The target is a methyltransferase domain-containing protein from Cytophagales. Its binding site is mostly helical, with a hydrophobic patch bordered by charged residues and a loop near the N-terminus.

Target sequence: MPSKFENRSNEPELMDDLNSSGQVIDQTLKELEVINKWLGGNYVTTNGISKLASNRKQTDSPLIIVDLGCGSGDMLKRIARWGRKTKLKLQLIGIDANPNIIEWAKNNSKDYDEISYKCLNIFSDEFKNIKCDFITATLFTHHFTDKELIQLLKQFRHQAKLGVVINDLHRHWFAFHSIKILTSVFSKSAMVKYDAALSVLRSFRKKDLQKILNESGCTQYSLKWLWAFRWQLIIRF

Starting nanobody (VHH): QLQLVESGGGLVQAGGSMRLSCAASRNFDLNVMGWHRQAPGKQRELVAKIYEDFAIYADSVKGRFTISRDNTKNTVYLQMNSLKVEDTAVYYCAAKEYGGGWKYWGQGTQVTVSS

Predicted starting complex, target first:
């Protein structure tokens, strides 16, 4: 029998099973933010943006970045600080389908006037009409099947002028067992413990991403493994 | 390799209560455990599942059924209260392979709710 790491899992997360009843998710988001800070993987996205933006001449018009599955907005705040430090004019748009998460993200981002949010399903016609320079997705794409990701990449070609930056997990036994240990020590939520490790099983090996890129017609890309157990995928359009 | 044996089924009047037990052949701390049921002429459906202290229930049983576990006895329970005739089914204990589907199944125990 193939190991549980051989193929991407399609098992739904426990969080998905709770039904989006508006249950308070503040504690879950805070636990994930702390874990993400200690793992240090958010730099993979800003590094990818820097590489994708390096060929664009500075202009008076802002660089428009759409972040998918924006959650708490912490990634967008990190991108905003990077833009301020590098003296780039940015317009940042966070996309999430959960209106409670969007409300929380707006409150979390009050000090950043370059950040706005839209509560949208990324498969909706309204989302398909959004145009930008870059699309970013951090720890988000593992929620989708291969078929869904192929569809999304074909769609993004019509939306993002310069490309896509994807920062997601490497499906690896050490990453899986490490996150189980980490969450067992630092989280009291069974949902966080289970879903964090499941995210590794839903995530990617190199061959998974190469197949998705090939079937979506993406020929100009960079795919790098970066610490800790992250794929940095930069797709140029 | 993981063996599951259900017990506690039988006949009960509507409005009554019953507790099902599922004994496992080994420790299941890392498994999602669940109860499924199959009524005559219907497909098997998930009734409840549990991981550690996190439990999820089918809408048809919320507030009436409680899933619990005792790791010292390697046992999962289903407490069924306010039973209805439509709860009549064969009840199966199951364990999920992490990241996959329901892999390990018991033989089932009949629950019959009479009006």
């Amino acid at each position: 029998m193939p190991s549980k790491f051989e193929n991407r899992s399609n098992e739904p997360e426990l969080m998905d099973d709770l039904n989006s009843s508006g249950q308070v998710i503040d504690q879950t988001l805070k636990e994930l933010e702390v874990i993400n800070k200690w793992l240090g993987g958010n730099y993979v996205t800003t590094n990818g943006i820097s590489k994708l933006a390096s060929n664009r001449k500075q202009t008076d018009s802002p660089l428009i970045i759409v972040d998918l599955g924006c959650g708490s907005g912490d990634m967008l705040k990190r991108i905003a600080r990077w833009g301020r430090k590098t003296k780039l004019k940015l317009q940042l748009i966070g996309i999430d389908a959960n209106p409670n998460i969007i409300e929380w993200a707006k409150n979390n981002s009050k000090d950043y006037d370059e950040i706005s949010y839209k509560c949208l399903n990324i498969f909706s016609d309204e989302f398909k009409n959004i145009k930008c320079d870059f699309i970013t997705a951090t720890l988000f794409t593992h929620h989708f099947t291969d078929k869904e990701l192929i569809q999304l990449l074909k769609q993004f070609r019509h939306q993002a002028k310069l490309g896509v930056v994807i920062n997601d997990l490497h499906r690896h036994w050490f990453a899986f067992h490490s996150i189980k240990i980490l969450t067992s020590v630092f989280s009291k939520s069974a949902m966080v413990k289970y879903d964090a490790a499941l995210s590794v099983l839903r995530s990617f090996r190199k061959k998974d991403l190469q197949k998705i890129l090939n079937e979506s017609g993406c020929t100009q890309y960079s795919l790098k493994w970066l610490w800790a157990f992250r794929w940095q995928l930069i797709i140029r359009f | 390799q993981l063996q599951l044996v259900e017990s506690g089924g039988g006949l009960v009047q509507a409005g009554g209560s019953m507790r099902l037990s599922c004994a496992a052949s080994r420790n299941f701390d890392l498994n999602v455990m669940g109860w499924h049921r199959q009524a005559p002429g219907k497909q098997r459906e998930l009734v409840a599942k549990i991981y550690e202290d996190f439990a999820i229930y089918a809408d048809s049983v919320k507030g009436r059924f409680t899933i619990s576990r005792d790791n010292t006895k390697n046992t999962v329970y289903l407490q069924m209260n306010s039973l209805k005739v439509e709860d009549t089914a064969v009840y199966y204990c199951a364990a999920k392979e992490y990241g996959g589907g329901w892999k390990y199944w018991g033989q089932g125990t009949q629950v019959t709710v009479s009006s």

All structures and binding outcomes here are computed predictions, and none comes from an experiment. Numbering is sequential along each chain, with no antibody scheme applied.

In the starting binder, Val32, Tyr51 and Tyr98 gather around target Tyr194, while Phe54 lies against target Leu14, Leu18 and Met191. Binder Lys49, Glu52 and Lys96 form salt bridges with target Asp17, Lys193 and Glu11, respectively. Each mutant is built on the current lead, initially this design.

Against the target, the Ile56Asn/Tyr98Leu mutant is predicted to perform far worse than the current lead. Binder Ile56 in CDR2 rests on target Asp17. Tyr98 in CDR3 spans target Phe176, Tyr194, Ala197, Leu198 and Leu201 and hydrogen-bonds to the Tyr194 backbone. The mutant has no reliable placement, and the effects of its substitutions cannot be separated.

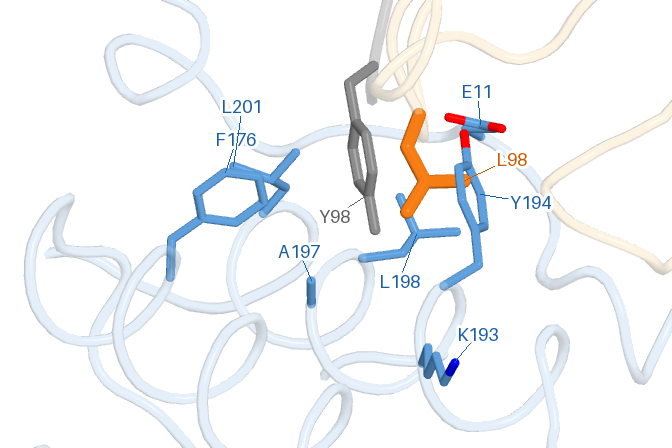
Tyr98Leu overlaid on the earlier pose, with the old side chain gray, the new one orange, and target residues including Tyr194 and Leu198 blue. The close-ups each come from a single predicted structure, whose polar contacts are dashed; the description keeps to bonds found in a majority of the models.

Set against the current lead, the Ala55Pro mutant is computed to bind far more weakly. Binder Ala55 in CDR2 has no lasting target contact and the mutant's position is uncertain, so contacts do not explain the drop.

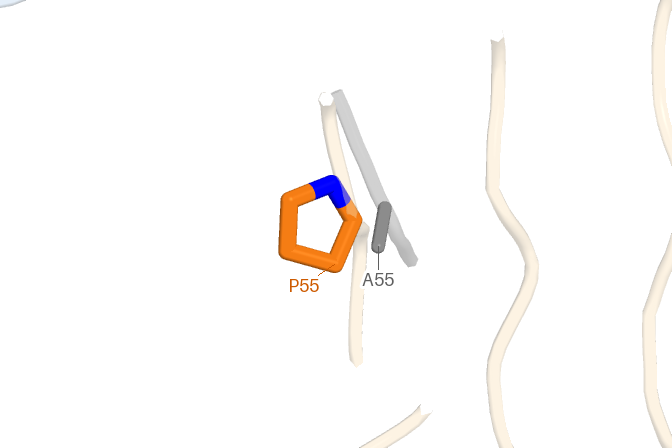
Ala55Pro, with no target residue near enough to draw.

If Ile56Val and Tyr98Ile are made, binding is expected to be better. Binder Val56 only grazes target Leu14 and Asp17, and Ile98 covers a smaller patch, target Tyr194 and Leu198. Binder Lys96 stops packing against target Glu11 but keeps the salt bridge and gains a hydrogen bond to Tyr194. A compact residue at 98 may make room for that bond, though either substitution could contribute. This mutant becomes the current lead.

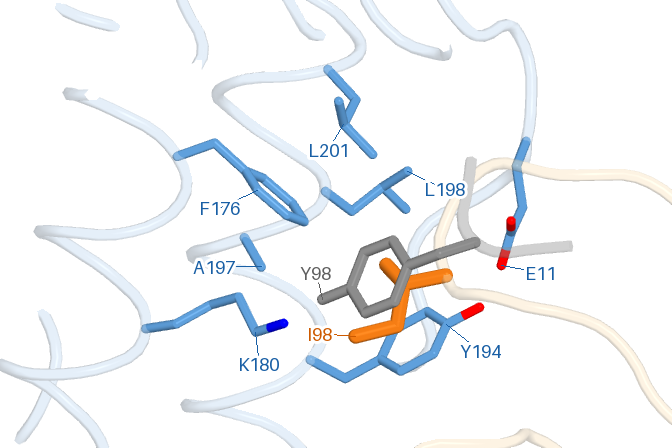
Tyr98Ile beside target Phe176, Tyr194 and Leu198.

Our model suggests that Gly99Ser severely hinders recognition of the target. The backbone of binder Gly99 in CDR3 hydrogen-bonds to target Ser9 and Glu11, and with serine no convincing complex emerges. Fitting this loop probably requires glycine's small size or backbone freedom.

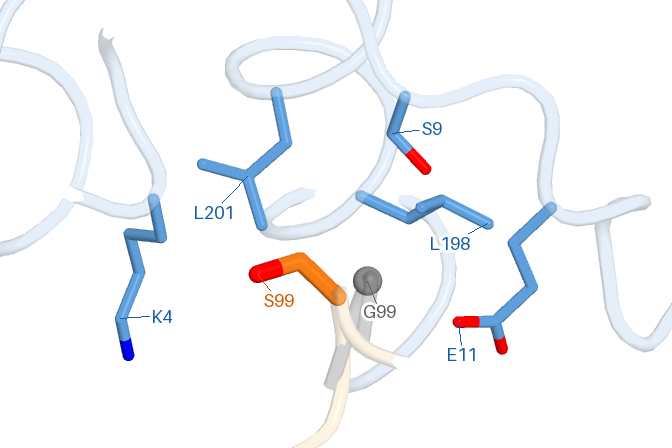
Gly99Ser overlaid on the earlier pose, near target Ser9 and Glu11.

The Tyr51Phe/Lys96Leu/Gly99Pro/Gly100Asp mutant is predicted to perform far worse than the current lead. It cannot be placed with confidence. Leucine cannot reproduce the bonds from binder Lys96 to target Glu11 and Tyr194, and proline lacks glycine's backbone NH, but no single cause is isolated.

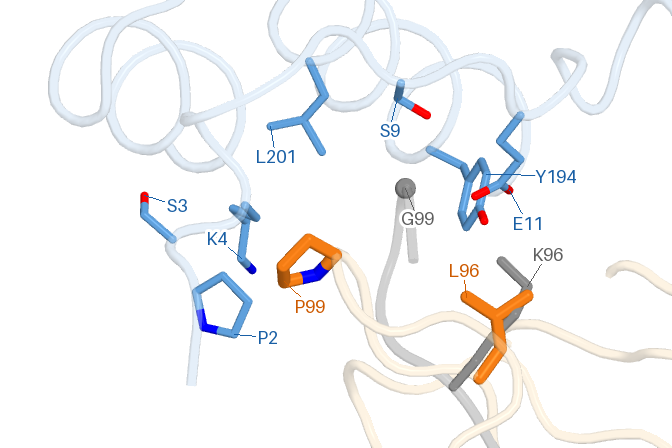
Gly99Pro and Lys96Leu overlaid on the earlier pose, near target Ser9, Glu11 and Tyr194.

The Asp53Phe mutant and the current lead are computed to bind about equally. Either side chain at this CDR2 position merely brushes target Ala190. Elsewhere, gains and losses may cancel: binder Ile98 reaches target Phe176 and Leu201, for example, while binder Glu52 loses target Ala190 and Lys193. Asp53 stays.

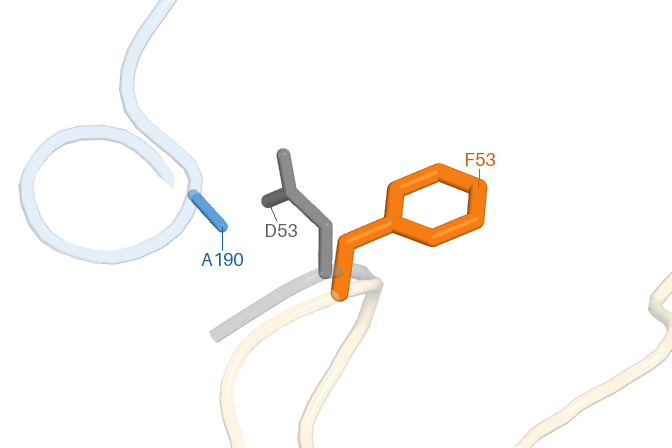
Asp53Phe beside target Ala190.

With Ala55Phe, Ile98Val, Gly100Lys and Lys103Ile, binding is expected to be far poorer. Valine may be too short to replace binder Ile98 against target Tyr194 and Leu198, and the contact from binder Lys103 to target Met1 may also suffer. Without a dependable structure, the cause remains open.

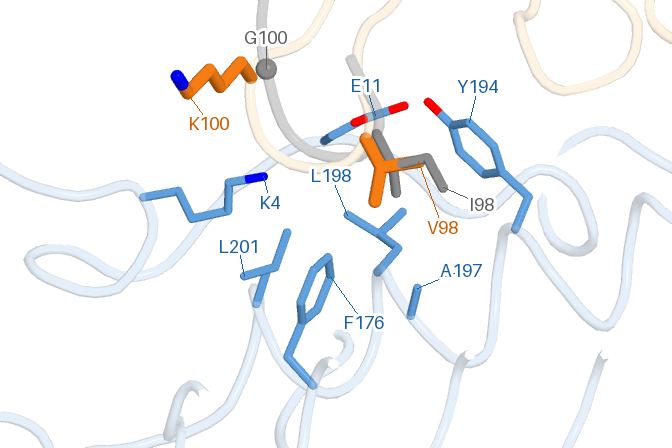
Ile98Val and Gly100Lys with target Lys4, Glu11, Tyr194 and Leu198.

Our model suggests that Phe54Leu enhances recognition of the target. In CDR2, leucine keeps the ring's contacts with target Leu14, Leu18 and Met191 and adds Ala190. A smaller, branched side chain seems to fit this aliphatic patch better than a flat ring. The substitution joins the current lead.

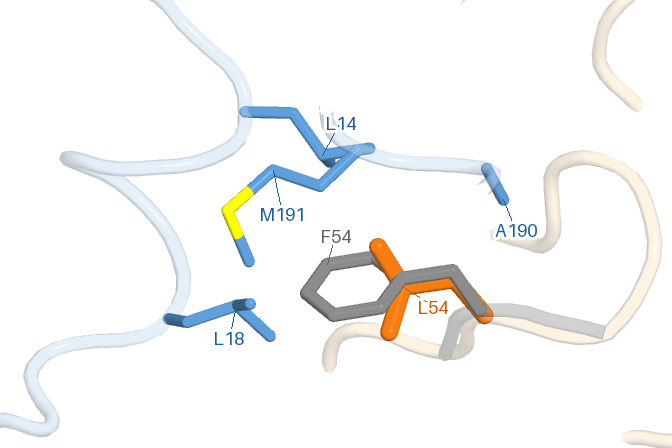
Phe54Leu among target Leu14, Leu18, Ala190 and Met191.

The Phe28Ile/Gly100Thr mutant is predicted to perform on a par with the current lead. Before and after, binder position 28 in CDR1 makes no persistent contact and position 100 in CDR3 only skims target Glu11, which fits a neutral result. The mutant is set aside.

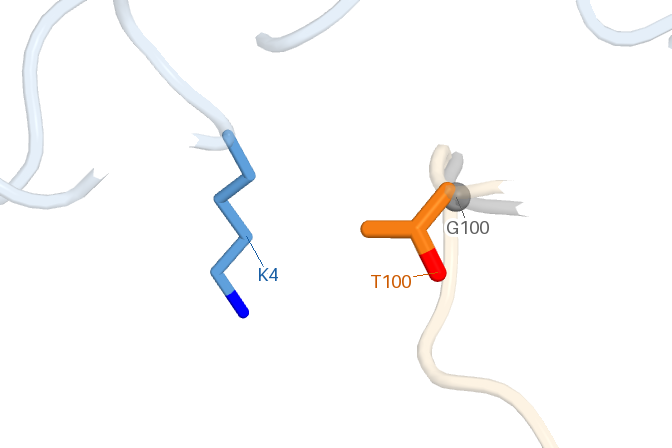
Gly100Thr near target Lys4.

Compared with the current lead, the Val32Tyr/Tyr51Asp/Lys96Arg/Glu97Asp mutant is computed to bind far more weakly. Binder Val32, Tyr51 and Lys96 all meet target Tyr194, and binder Glu97 pairs with target Lys4. Extra bulk and a new charge around Tyr194 could disrupt the fit, but the mutant yields no trustworthy complex to confirm this.

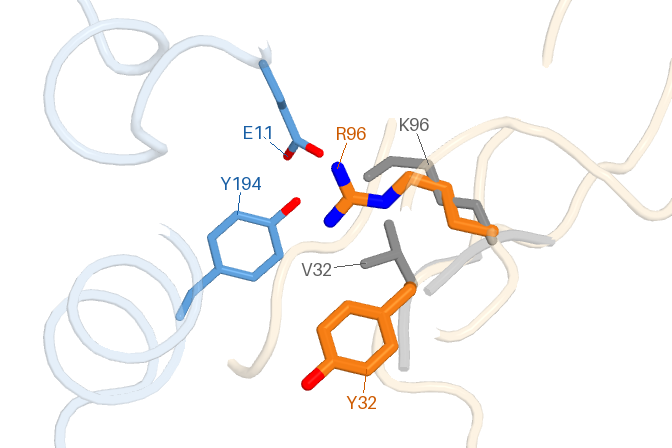
Val32Tyr and Lys96Arg overlaid on the earlier pose, near target Glu11 and Tyr194.

If Tyr51Phe, Glu52Asp, Leu54Glu and Gly100Ser are made, binding is expected to be poorer. Binder Phe51 still meets target Tyr194, Asp52 keeps the salt bridge to target Lys193, and Ser100 remains peripheral. However, binder Glu54 loses target Leu14 and Met191, and Gly99 loses its bond to target Ser9. A carboxylate on the hydrophobic patch is a plausible cost, though it is not tested alone.

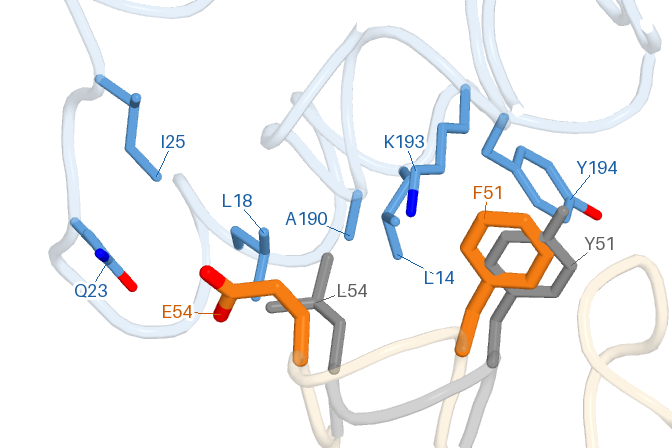
Leu54Glu and Tyr51Phe with target Leu14, Leu18, Ala190 and Tyr194.

Our model suggests that Tyr51Phe with Ile98Tyr hinders recognition. Binder Phe51 adds contact with target Leu14 and Ala190, and Tyr98 regains target Phe176 and the bond to the Tyr194 backbone. Yet binder Lys96 loses its hydrogen bond to Tyr194, and Glu97 its salt bridge to target Lys4. Broader packing apparently does not repay these polar losses.

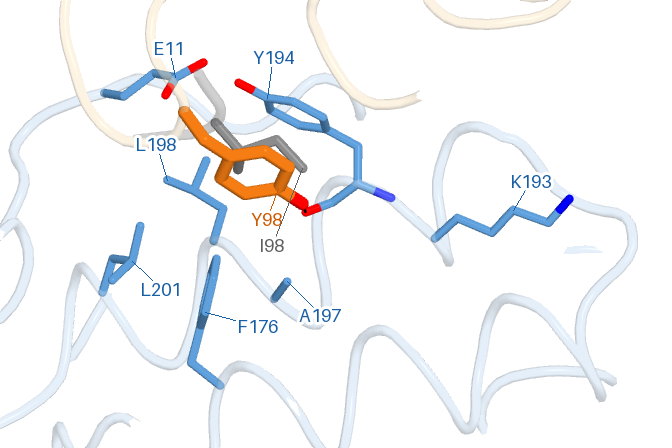
Ile98Tyr beside target Phe176, Tyr194, Ala197 and Leu198.

The Lys49His/Glu52Asp/Ile98Tyr/Gly99His mutant is predicted to perform far worse than the current lead. Binder His49 gives up the salt bridge to target Asp17, while Asp52 holds target Lys193. His99 trades glycine's backbone bonds for contacts with target Lys4 and Ser9, and the backbones of binder Tyr98 and Gly101 take over at Ser9 and Glu11. Binder Lys96 and Glu97 again lose their bonds to target Tyr194 and Lys4. Several of these losses may add up.

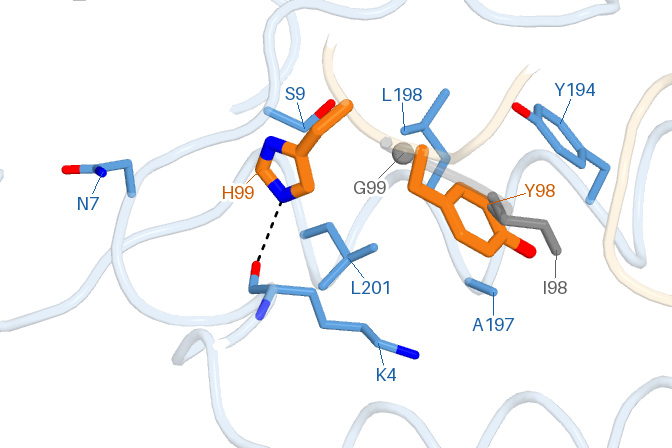
Ile98Tyr and Gly99His with target Lys4, Ser9, Tyr194 and Leu198.

Relative to the current lead, the Leu54Phe/Lys96Tyr mutant is computed to bind far more weakly. No clear binding position emerges. Phe54 undoes an earlier gain but is compatible with the starting complex, so losing the charge of binder Lys96 opposite target Glu11 probably adds to the damage.

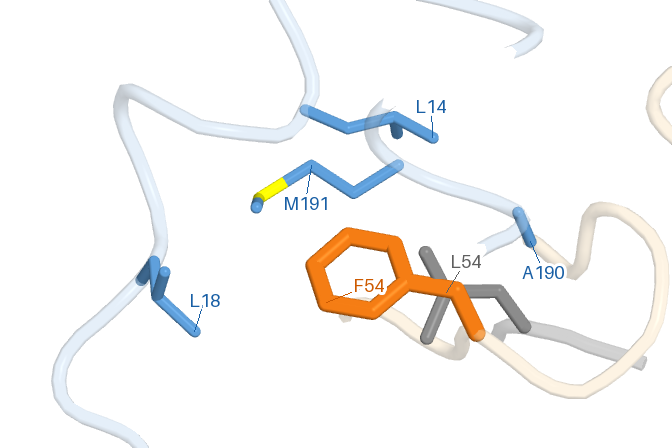
Leu54Phe among target Leu14, Leu18, Ala190 and Met191.

If Leu30Asp, Ala55Pro, Gly100Thr and Gly101Glu are made, binding is expected to be better. In CDR1, binder Asp30 forms a salt bridge to target Lys180, where leucine has no stable partner. The backbone of binder Thr100 now hydrogen-bonds to target Glu11, while Pro55 and Glu101 make no sustained contact. The new charge pair is an attractive explanation, but it is not isolated, and contacts do not reveal why Pro55 is tolerated here. All four substitutions enter the current lead.

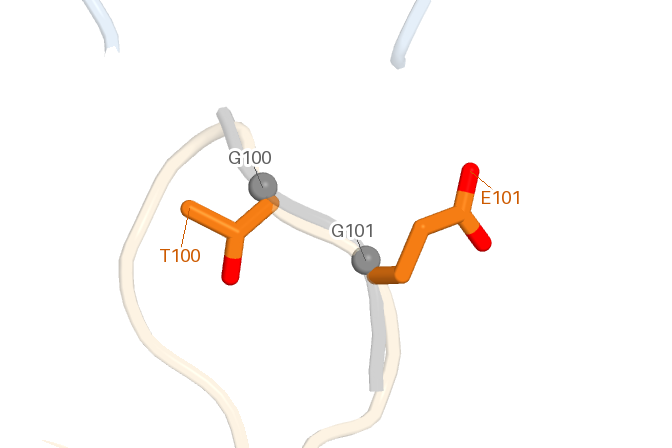
Gly100Thr and Gly101Glu, with no target residue near enough to draw.

Our model suggests that Val56Ala with Gly99Pro severely hinders recognition. The mutant finds no reliable position on the target. Alanine may lose the contact from binder Val56 to target Asp17, and proline probably disrupts the backbone bonds to target Ser9 and Glu11.

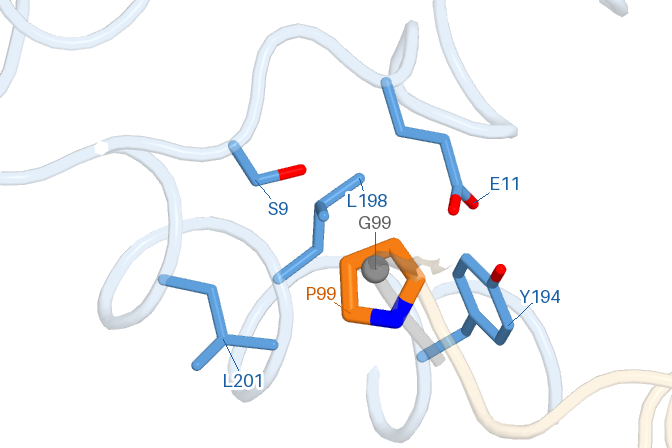
Gly99Pro overlaid on the earlier pose, near target Ser9 and Glu11.

The best design carries Leu30Asp, Phe54Leu, Ala55Pro, Ile56Val, Tyr98Ile, Gly100Thr and Gly101Glu. It is predicted to bind far better than the starting nanobody, with moderate confidence in the modelled interface.

Final sequence: QLQLVESGGGLVQAGGSMRLSCAASRNFDDNVMGWHRQAPGKQRELVAKIYEDLPVYADSVKGRFTISRDNTKNTVYLQMNSLKVEDTAVYYCAAKEIGTEWKYWGQGTQVTVSS

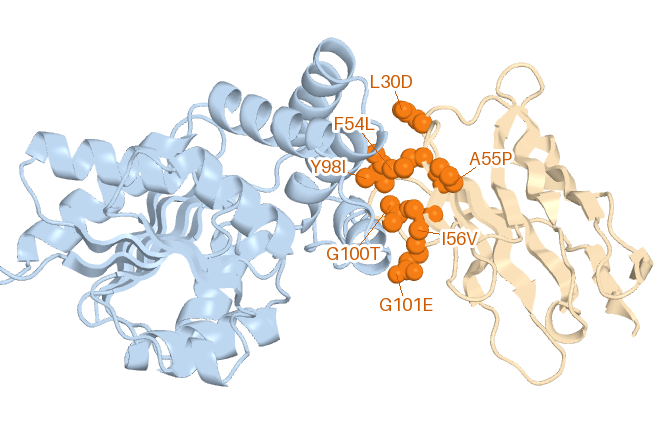
The final complex, with the target pale blue, the binder pale orange, and side chains that differ from the start as orange spheres.

For this target, the predictions favor medium-sized aliphatic side chains on the hydrophobic surface: binder Leu54 against target Leu18, Ala190 and Met191, and Ile98 against target Tyr194, Ala197 and Leu198. Binder Val32 and Tyr51 complete the packing around Tyr194, and Val56 rests on target Asp17. Around this core they favor complementary charges, with binder Asp30, Lys49, Glu52, Lys96 and Glu97 facing target Lys180, Asp17, Lys193, Glu11 and Lys4, respectively. They also favor glycine at binder position 99, whose backbone joins that of Thr100 in holding the target's N-terminal loop.

The clearest change to avoid is replacing Gly99. Mutants with several substitutions also argue, less directly, against replacing binder Lys49, Tyr51 or Lys96, putting an acid at position 54, or enlarging position 98 just to cover more surface.